The target is a DNA-binding XRE family transcriptional regulator from Streptomyces, possibly a single domain of it.

Target sequence: MTERVKARIHVRRSLPEPALRVALRKRAGLTQKELAEILGVDRTAIAHWEAGRRTPDGSRLDDYAEALEACKDAT

Starting nanobody, numbered sequentially along the chain: QVQLVESGGGLVQAGGSLTLSCVASGRTFRFYSMGWFRQAPGKEREFVAAISSIDRSTNYADSVKGRFTISRDDAKNTVYLQMNSLKPEETAVYYCAARLGTKPPRSDSEADYWGQGTQVTVSS

This is the structural model for those sequences.
């Protein structure tokens, strides 16, 4: 399934466990604020997602998963 | 890994114009702030221009302000440098650089990825 259009069957992205989310961000040299800026969310959303207290939904889930992949690639 | 490929370099007469392009690999280009640097023979690589991710704010070296314009097209994974009123002293290899996040690369140590460079030669 190619990544171009989300009008067809869209494979729902999964997130790594909360501890790995924190580790990936930190290894990429990003603060919670910086990650929030690239995702267009408030810093507290990042804090909640990293603590495992909340799970992003819809396009936020996809964007967050992609940002974490970028963090992984940067290391 | 992100790969960056510059193009558009060449020979141009003083006072002329040239547009450089830099294409990035992958799906995450929109998260990267981008910069252009240049290195003339026998000199250190120097900052030319940068464009932030997201808000797309721009910054320029004083020597190029008003003559160079940086822009980006996230749909094409491409950053551009439009260079007008070129001077012979701007002869250099021009490099594309990328930094994850909203703070653009302003020095060599701040870039996460570099392109191979494209030669610009400005003849008098």
């Amino acid at each position: 399934m190619t990544e171009r259009v989300k009008a067809r069957i869209h494979v729902r992205r999964s997130l790594p466990e909360p501890a790995l989310r924190v580790a990936l961000r930190k290894r990429a040299g990003l603060t919670q604020k910086e990650l929030a800026e690239i995702l267009g969310v408030d810093r507290t959303a990042i804090a909640h997602w990293e603590a495992g207290r909340r799970t992003p939904d819809g396009s936020r889930l996809d964007d967050y998963a992609e940002a974490l992949e970028a963090c992984k690639d940067a290391t | 890994q992100v790969q960056l490929v510059e193009s558009g370099g060449g020979l141009v007469q003083a006072g002329g114009s040239l547009t450089l392009s830099c294409v990035a690999s992958g799906r995450t280009f929109r998260f990267y702030s981008m910069g252009w640097f240049r290195q003339a023979p026998g000199k250190e690589r120097e900052f030319v221009a940068a464009i932030s991710s997201i808000d797309r704010s721009t910054n320029y070296a004083d020597s190029v302000k008003g003559r160079f314009t940086i822009s980006r097209d996230d749909a094409k994974n491409t950053v551009y440098l439009q260079m007008n009123s070129l001077k012979p002293e701007e002869t250099a290899v021009y490099y594309c650089a990328a930094r994850l996040g909203t703070k653009p690369p302003r020095s060599d140590s701040e870039a996460d990825y570099w392109g191979q460079g494209t030669q610009v030669t400005v003849s008098s």

All structures here, and all verdicts on whether an edit strengthens, weakens or preserves binding, are computed rather than measured.

The first step, I54P in the binder's CDR2, is flagged as a predicted affinity gain. Isoleucine lies against target I38, whereas proline rests on the neighboring E37. Binder T102 also moves its hydrogen bond from target E37 to E34. Proline restricts the backbone, so it may hold the loop in a shape that suits this helix. The I54P variant becomes the baseline.

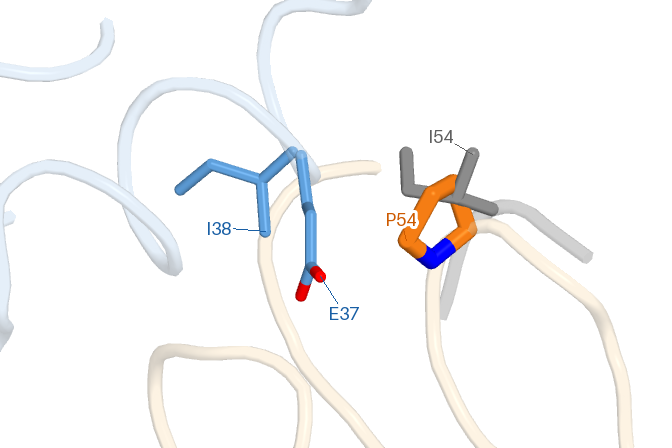
I54P beside target E37 and I38, with the old side chain in gray, the new one in orange and target residues in blue. Here and below, any dashes link polar atoms that lie close in one sampled model; a bond that most other predictions lack is treated as absent in the text.

The predicted affinity of Y32T, in CDR1, comes out far behind the baseline. The tyrosine only grazes target A70, yet with threonine the complex has no reliable pose. So light a contact does not explain the loss; the ring may instead support the binder's own loops. Y32 stays.

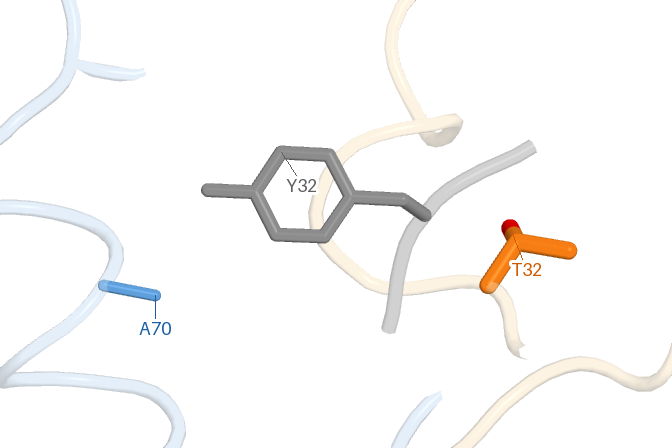
Y32T near target A70.

Consider next G101I, in CDR3, which is predicted to hurt binding severely. Glycine sits just within reach of target L30 and I38. Isoleucine might seem a natural partner for these hydrophobic residues, but the variant cannot be placed on the target with confidence. There may be no room for a branched side chain, and the edit is dropped.

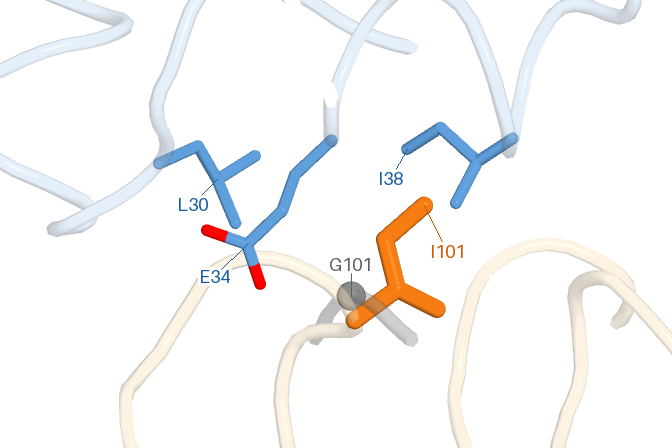
G101I laid onto the earlier design's pose, with target L30, E34 and I38.

G101W is flagged as a large predicted loss of affinity. The largest side chain replaces glycine's faint contact with target L30 and I38, and again no dependable pose emerges. The loop probably needs either the close approach that glycine allows or its unusual backbone freedom. The baseline keeps G101.

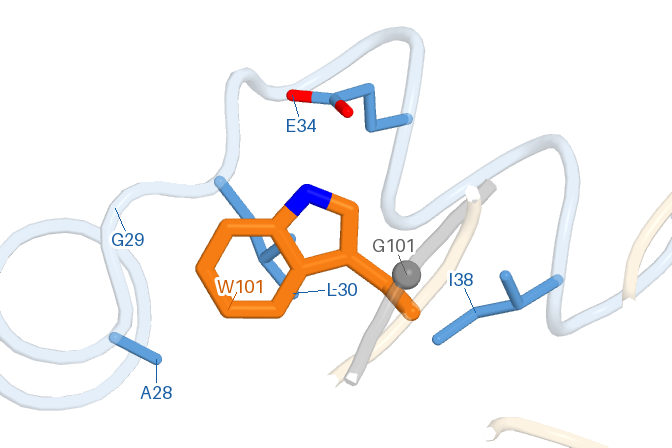
G101W laid onto the earlier design's pose, with target A28, G29, L30, E34 and I38.

Set against the baseline, P54L falls far behind in computed affinity. Leucine lies on target E37 just as proline does, while binder L100 trades its contact with target L30 for one with A74. Since proline outperforms both leucine and isoleucine, its ring constraint seems to matter more than hydrophobic bulk. P54 is retained.

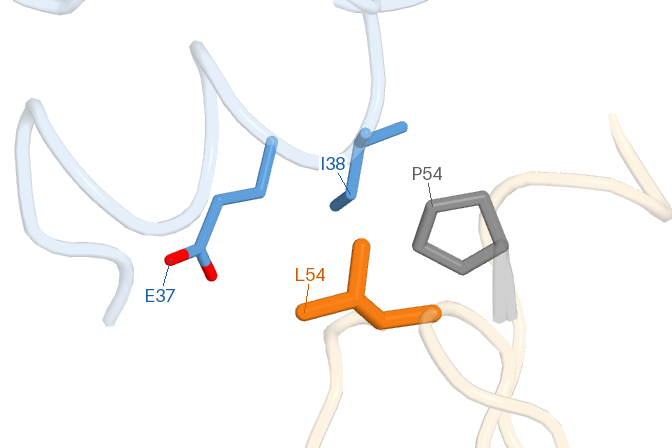
P54L beside target E37 and I38.

Now take Y32V, which is expected to weaken binding greatly. Tyrosine's glancing contact with target A70 gives way to a complex with no trustworthy pose. Valine resembles threonine in shape but is nonpolar, so the shared loss points to the missing tyrosine rather than to the polarity of its replacement. The edit is discarded.

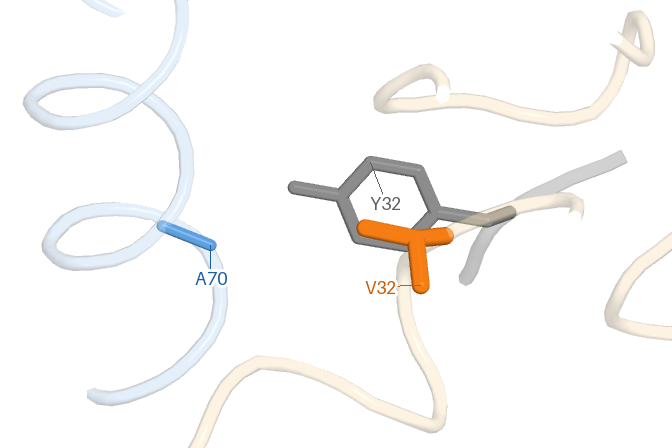
Y32V near target A70.

For T102I, in CDR3, the prediction is a large drop in affinity. Threonine hydrogen-bonds to target E34 and rests against E37. Isoleucine lies against both glutamates but has no hydroxyl to offer. Covering a carboxylate without supplying a polar partner is generally costly, which may account for the result. T102 remains.

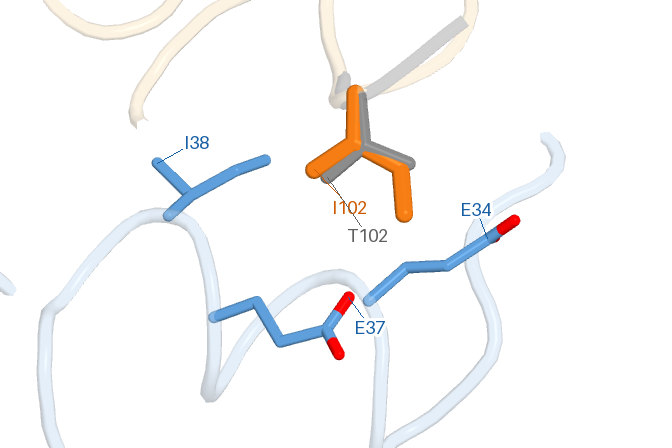
T102I among target E34, E37 and I38.

The modelled affinity of Y113F, in CDR3, comes out ahead of the baseline. Tyrosine hydrogen-bonds to the backbone of target D73 in the starting design, but in the baseline it only skims D73 and A74. Phenylalanine settles against both, and binder L100 and D112 also gain contact with target A74. Removing the hydroxyl apparently lets this part of the loop sit closer to the helix end. The new baseline carries I54P and Y113F.

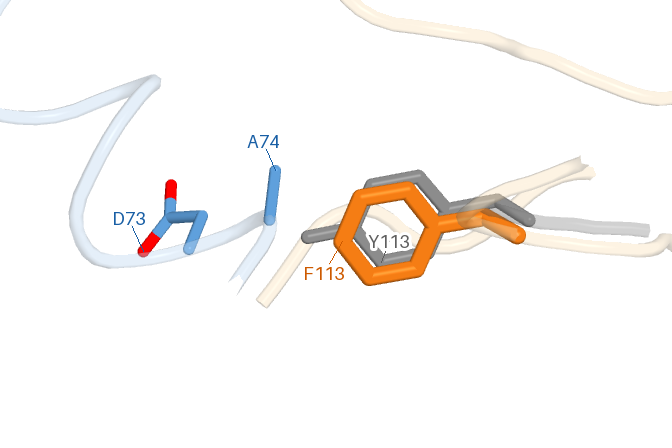
Y113F beside target D73 and A74.

Turning to R27I in CDR1, the edit is predicted to leave binding about the same. Arginine forms a salt bridge with target E66, while isoleucine makes no lasting contact. Binder R30 also loses its bridge to E66, and binder T28 and L100 slip off target A70 and A74, respectively. A salt bridge gained between binder K103 and target E34 may offset these losses. With no clear benefit, the edit is not adopted.

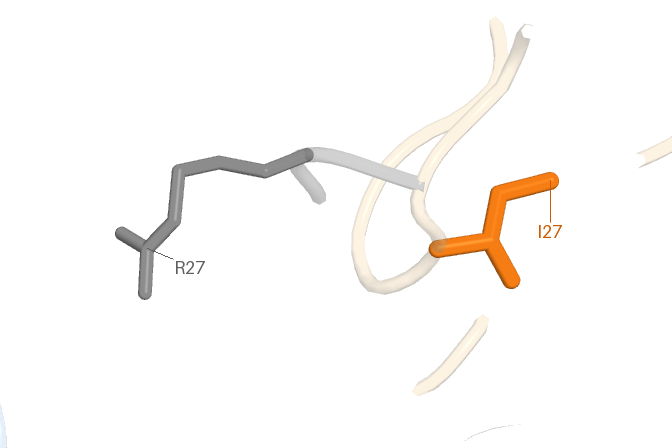
R27I with the old binder laid onto the new pose, where no target residue is close enough to be drawn.

T102L is flagged as a steep loss in predicted affinity. Leucine keeps contact with target E37 but gives up threonine's hydrogen bond and packing with E34, and binder P54 comes away from target E37 and I38. Binder K103 gains a salt bridge to E34, which evidently cannot compensate. The baseline stands.

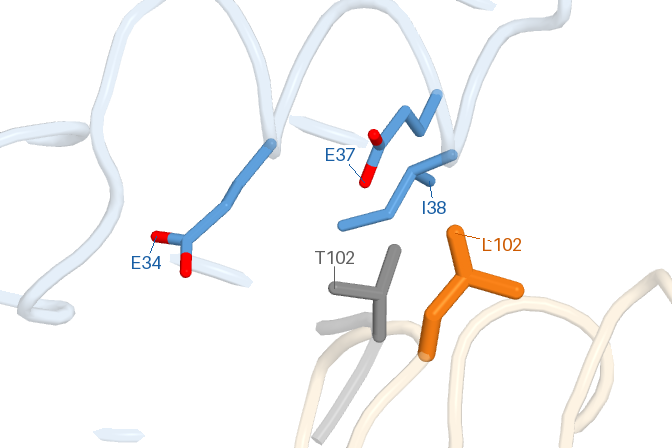
T102L among target E34, E37 and I38.

The T102K variant trails the baseline by a wide margin in computed affinity. A positive charge looks well suited to two glutamates, but lysine merely brushes target E37 and does not replace the hydrogen bond to E34. Binder P54 again loses target E37 and I38. The site seems to need a short, well-placed donor more than an opposite charge, and threonine is kept.

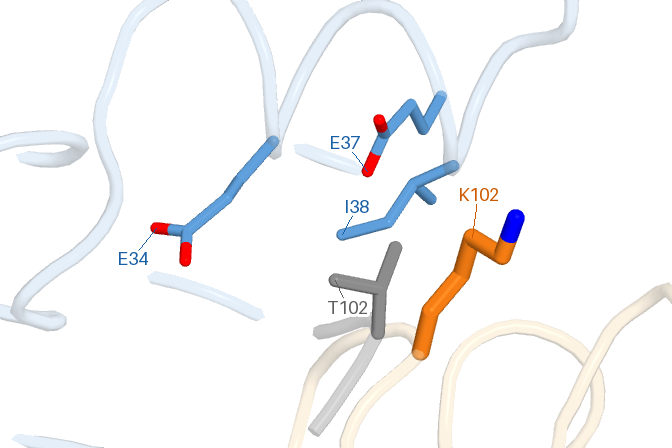
T102K among target E34, E37 and I38.

Next is D112I, in CDR3, which is predicted to hurt binding. Both side chains rest on target A74, so the hydrophobic one brings no new partner, and binder T102 loses its contact with target E37. Aspartate may help to shape the loop, although the contacts do not settle the cause. D112 stays.

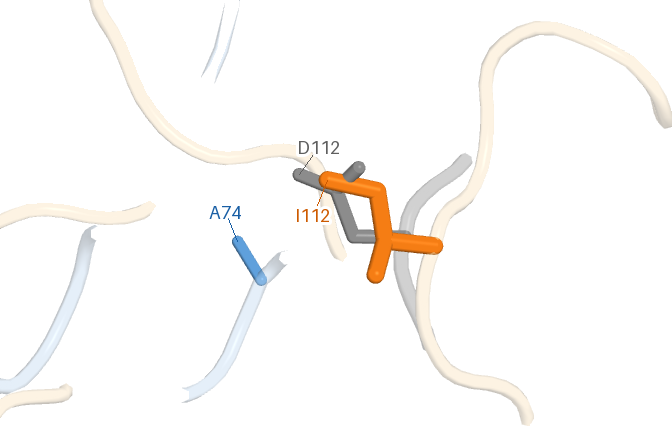
D112I beside target A74.

Y32A registers as a major predicted loss of affinity. In this baseline the tyrosine lightly touches target A70, D73 and A74, and with alanine no convincing pose is found. Threonine, valine and alanine all remove the large ring, which strengthens the inference that it has a structural role. The edit is set aside.

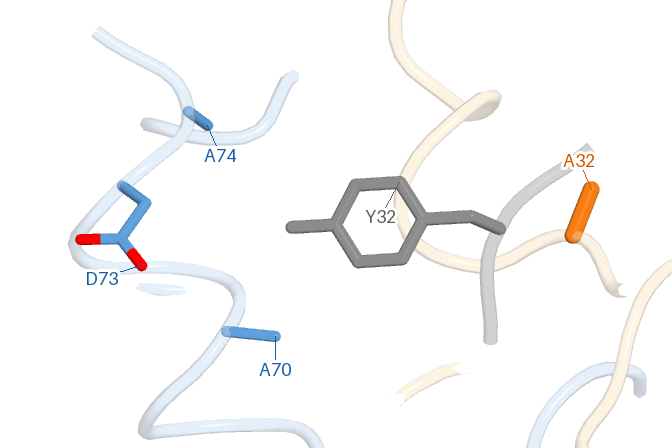
Y32A near target A70, D73 and A74.

The expected affinity of F31V, in CDR1, lies far below that of the baseline. Phenylalanine nestles against target I38, L39, E66 and A67, spanning two helices. Valine is also hydrophobic but is probably too short to fill this space, and the modelled complex loses its defined pose. F31 is retained.

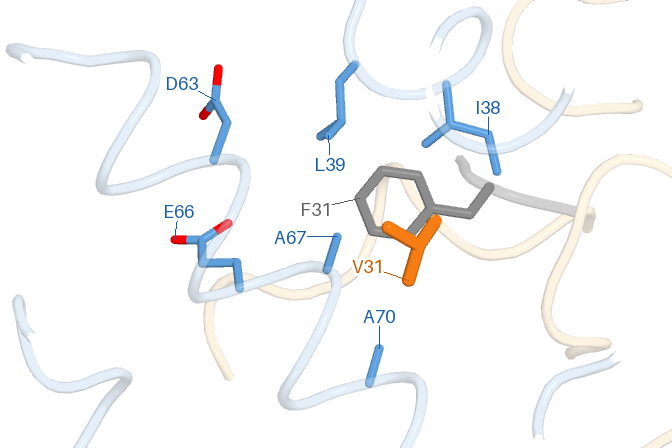
F31V among target I38, L39, D63, E66, A67 and A70.

Consider K103I, in CDR3, which is predicted to make little difference to binding. Lysine's salt bridge to target E34, present at the start, is only a faint contact in the baseline, and isoleucine touches E34 just as faintly. The charge therefore appears dispensable in this pose. The baseline is unchanged.

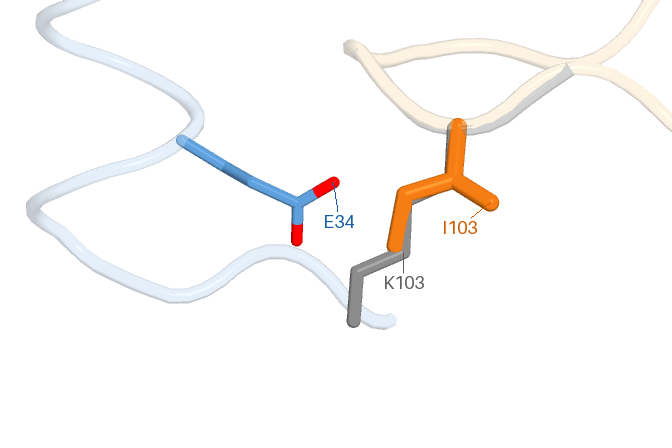
K103I near target E34.

T102R is flagged as a predicted affinity loss. Arginine only grazes target E37, threonine's hydrogen bond to E34 disappears, and binder P54 parts from target E37 and I38. The penalty is smaller than for lysine, a difference the contacts do not explain. Isoleucine, leucine, lysine and arginine all forfeit the same hydrogen bond, suggesting that it anchors the loop. T102 stays.

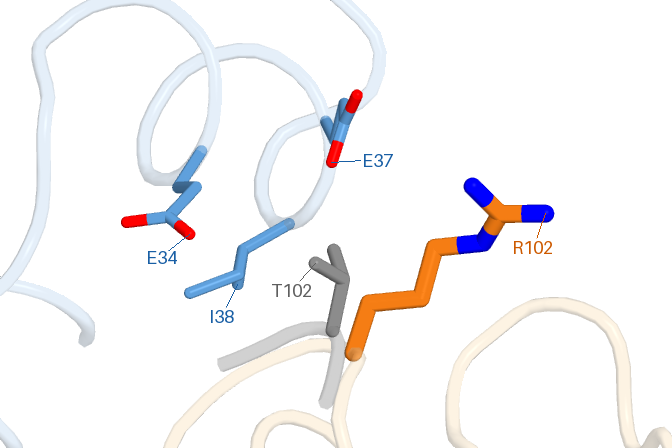
T102R among target E34, E37 and I38.

In modelled affinity, G101S comes out behind the baseline. Glycine lightly touches target L30, E34 and I38, whereas serine reaches only I38. Binder T102 loses its hydrogen bond and packing with target E34, and binder P54 loses target I38, although binder F31 gains contact with target D63. Serine does less harm than isoleucine or tryptophan, but even a small side chain appears to displace the loop. The edit is not kept.

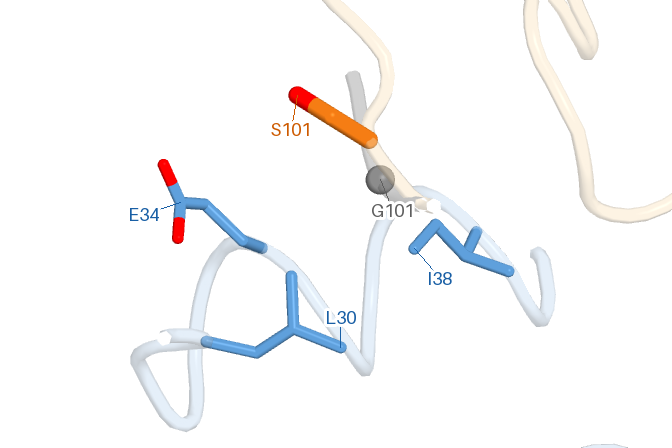
G101S near target L30, E34 and I38.

The best design overall carries I54P and Y113F. It has a confidently modelled interface and is predicted to bind far better than the starting nanobody.

Final sequence: QVQLVESGGGLVQAGGSLTLSCVASGRTFRFYSMGWFRQAPGKEREFVAAISSPDRSTNYADSVKGRFTISRDDAKNTVYLQMNSLKPEETAVYYCAARLGTKPPRSDSEADFWGQGTQVTVSS

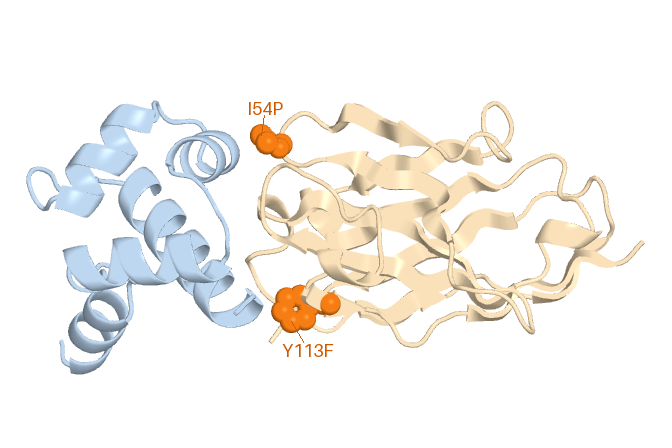
The whole final complex, with the target in pale blue, the binder in pale orange and the side chains that differ from the start as orange spheres.

For this target, the predictions favor a hydrophobic center with precisely placed polar groups around it. Binder F31 supplies a large aromatic ring against target I38, L39, E66 and A67, while binder L100 covers target L30, A70, C71 and A74. Beside them, the favored binder residues are glycine at 101, threonine at 102 to hydrogen-bond with target E34, and proline at 54 against target E37 and I38. Near target D73 and A74, the binder fares better with phenylalanine than tyrosine at 113, and with aspartate than isoleucine at 112.

At the rim, binder R30 pairs with target D63 and E66, and binder R27 with E66, although R27 and K103 can each become isoleucine at little predicted cost. The predictions argue against shrinking binder F31 or Y32, adding a side chain at 101, putting leucine at 54, or exchanging T102 for a hydrophobic or long, positively charged residue.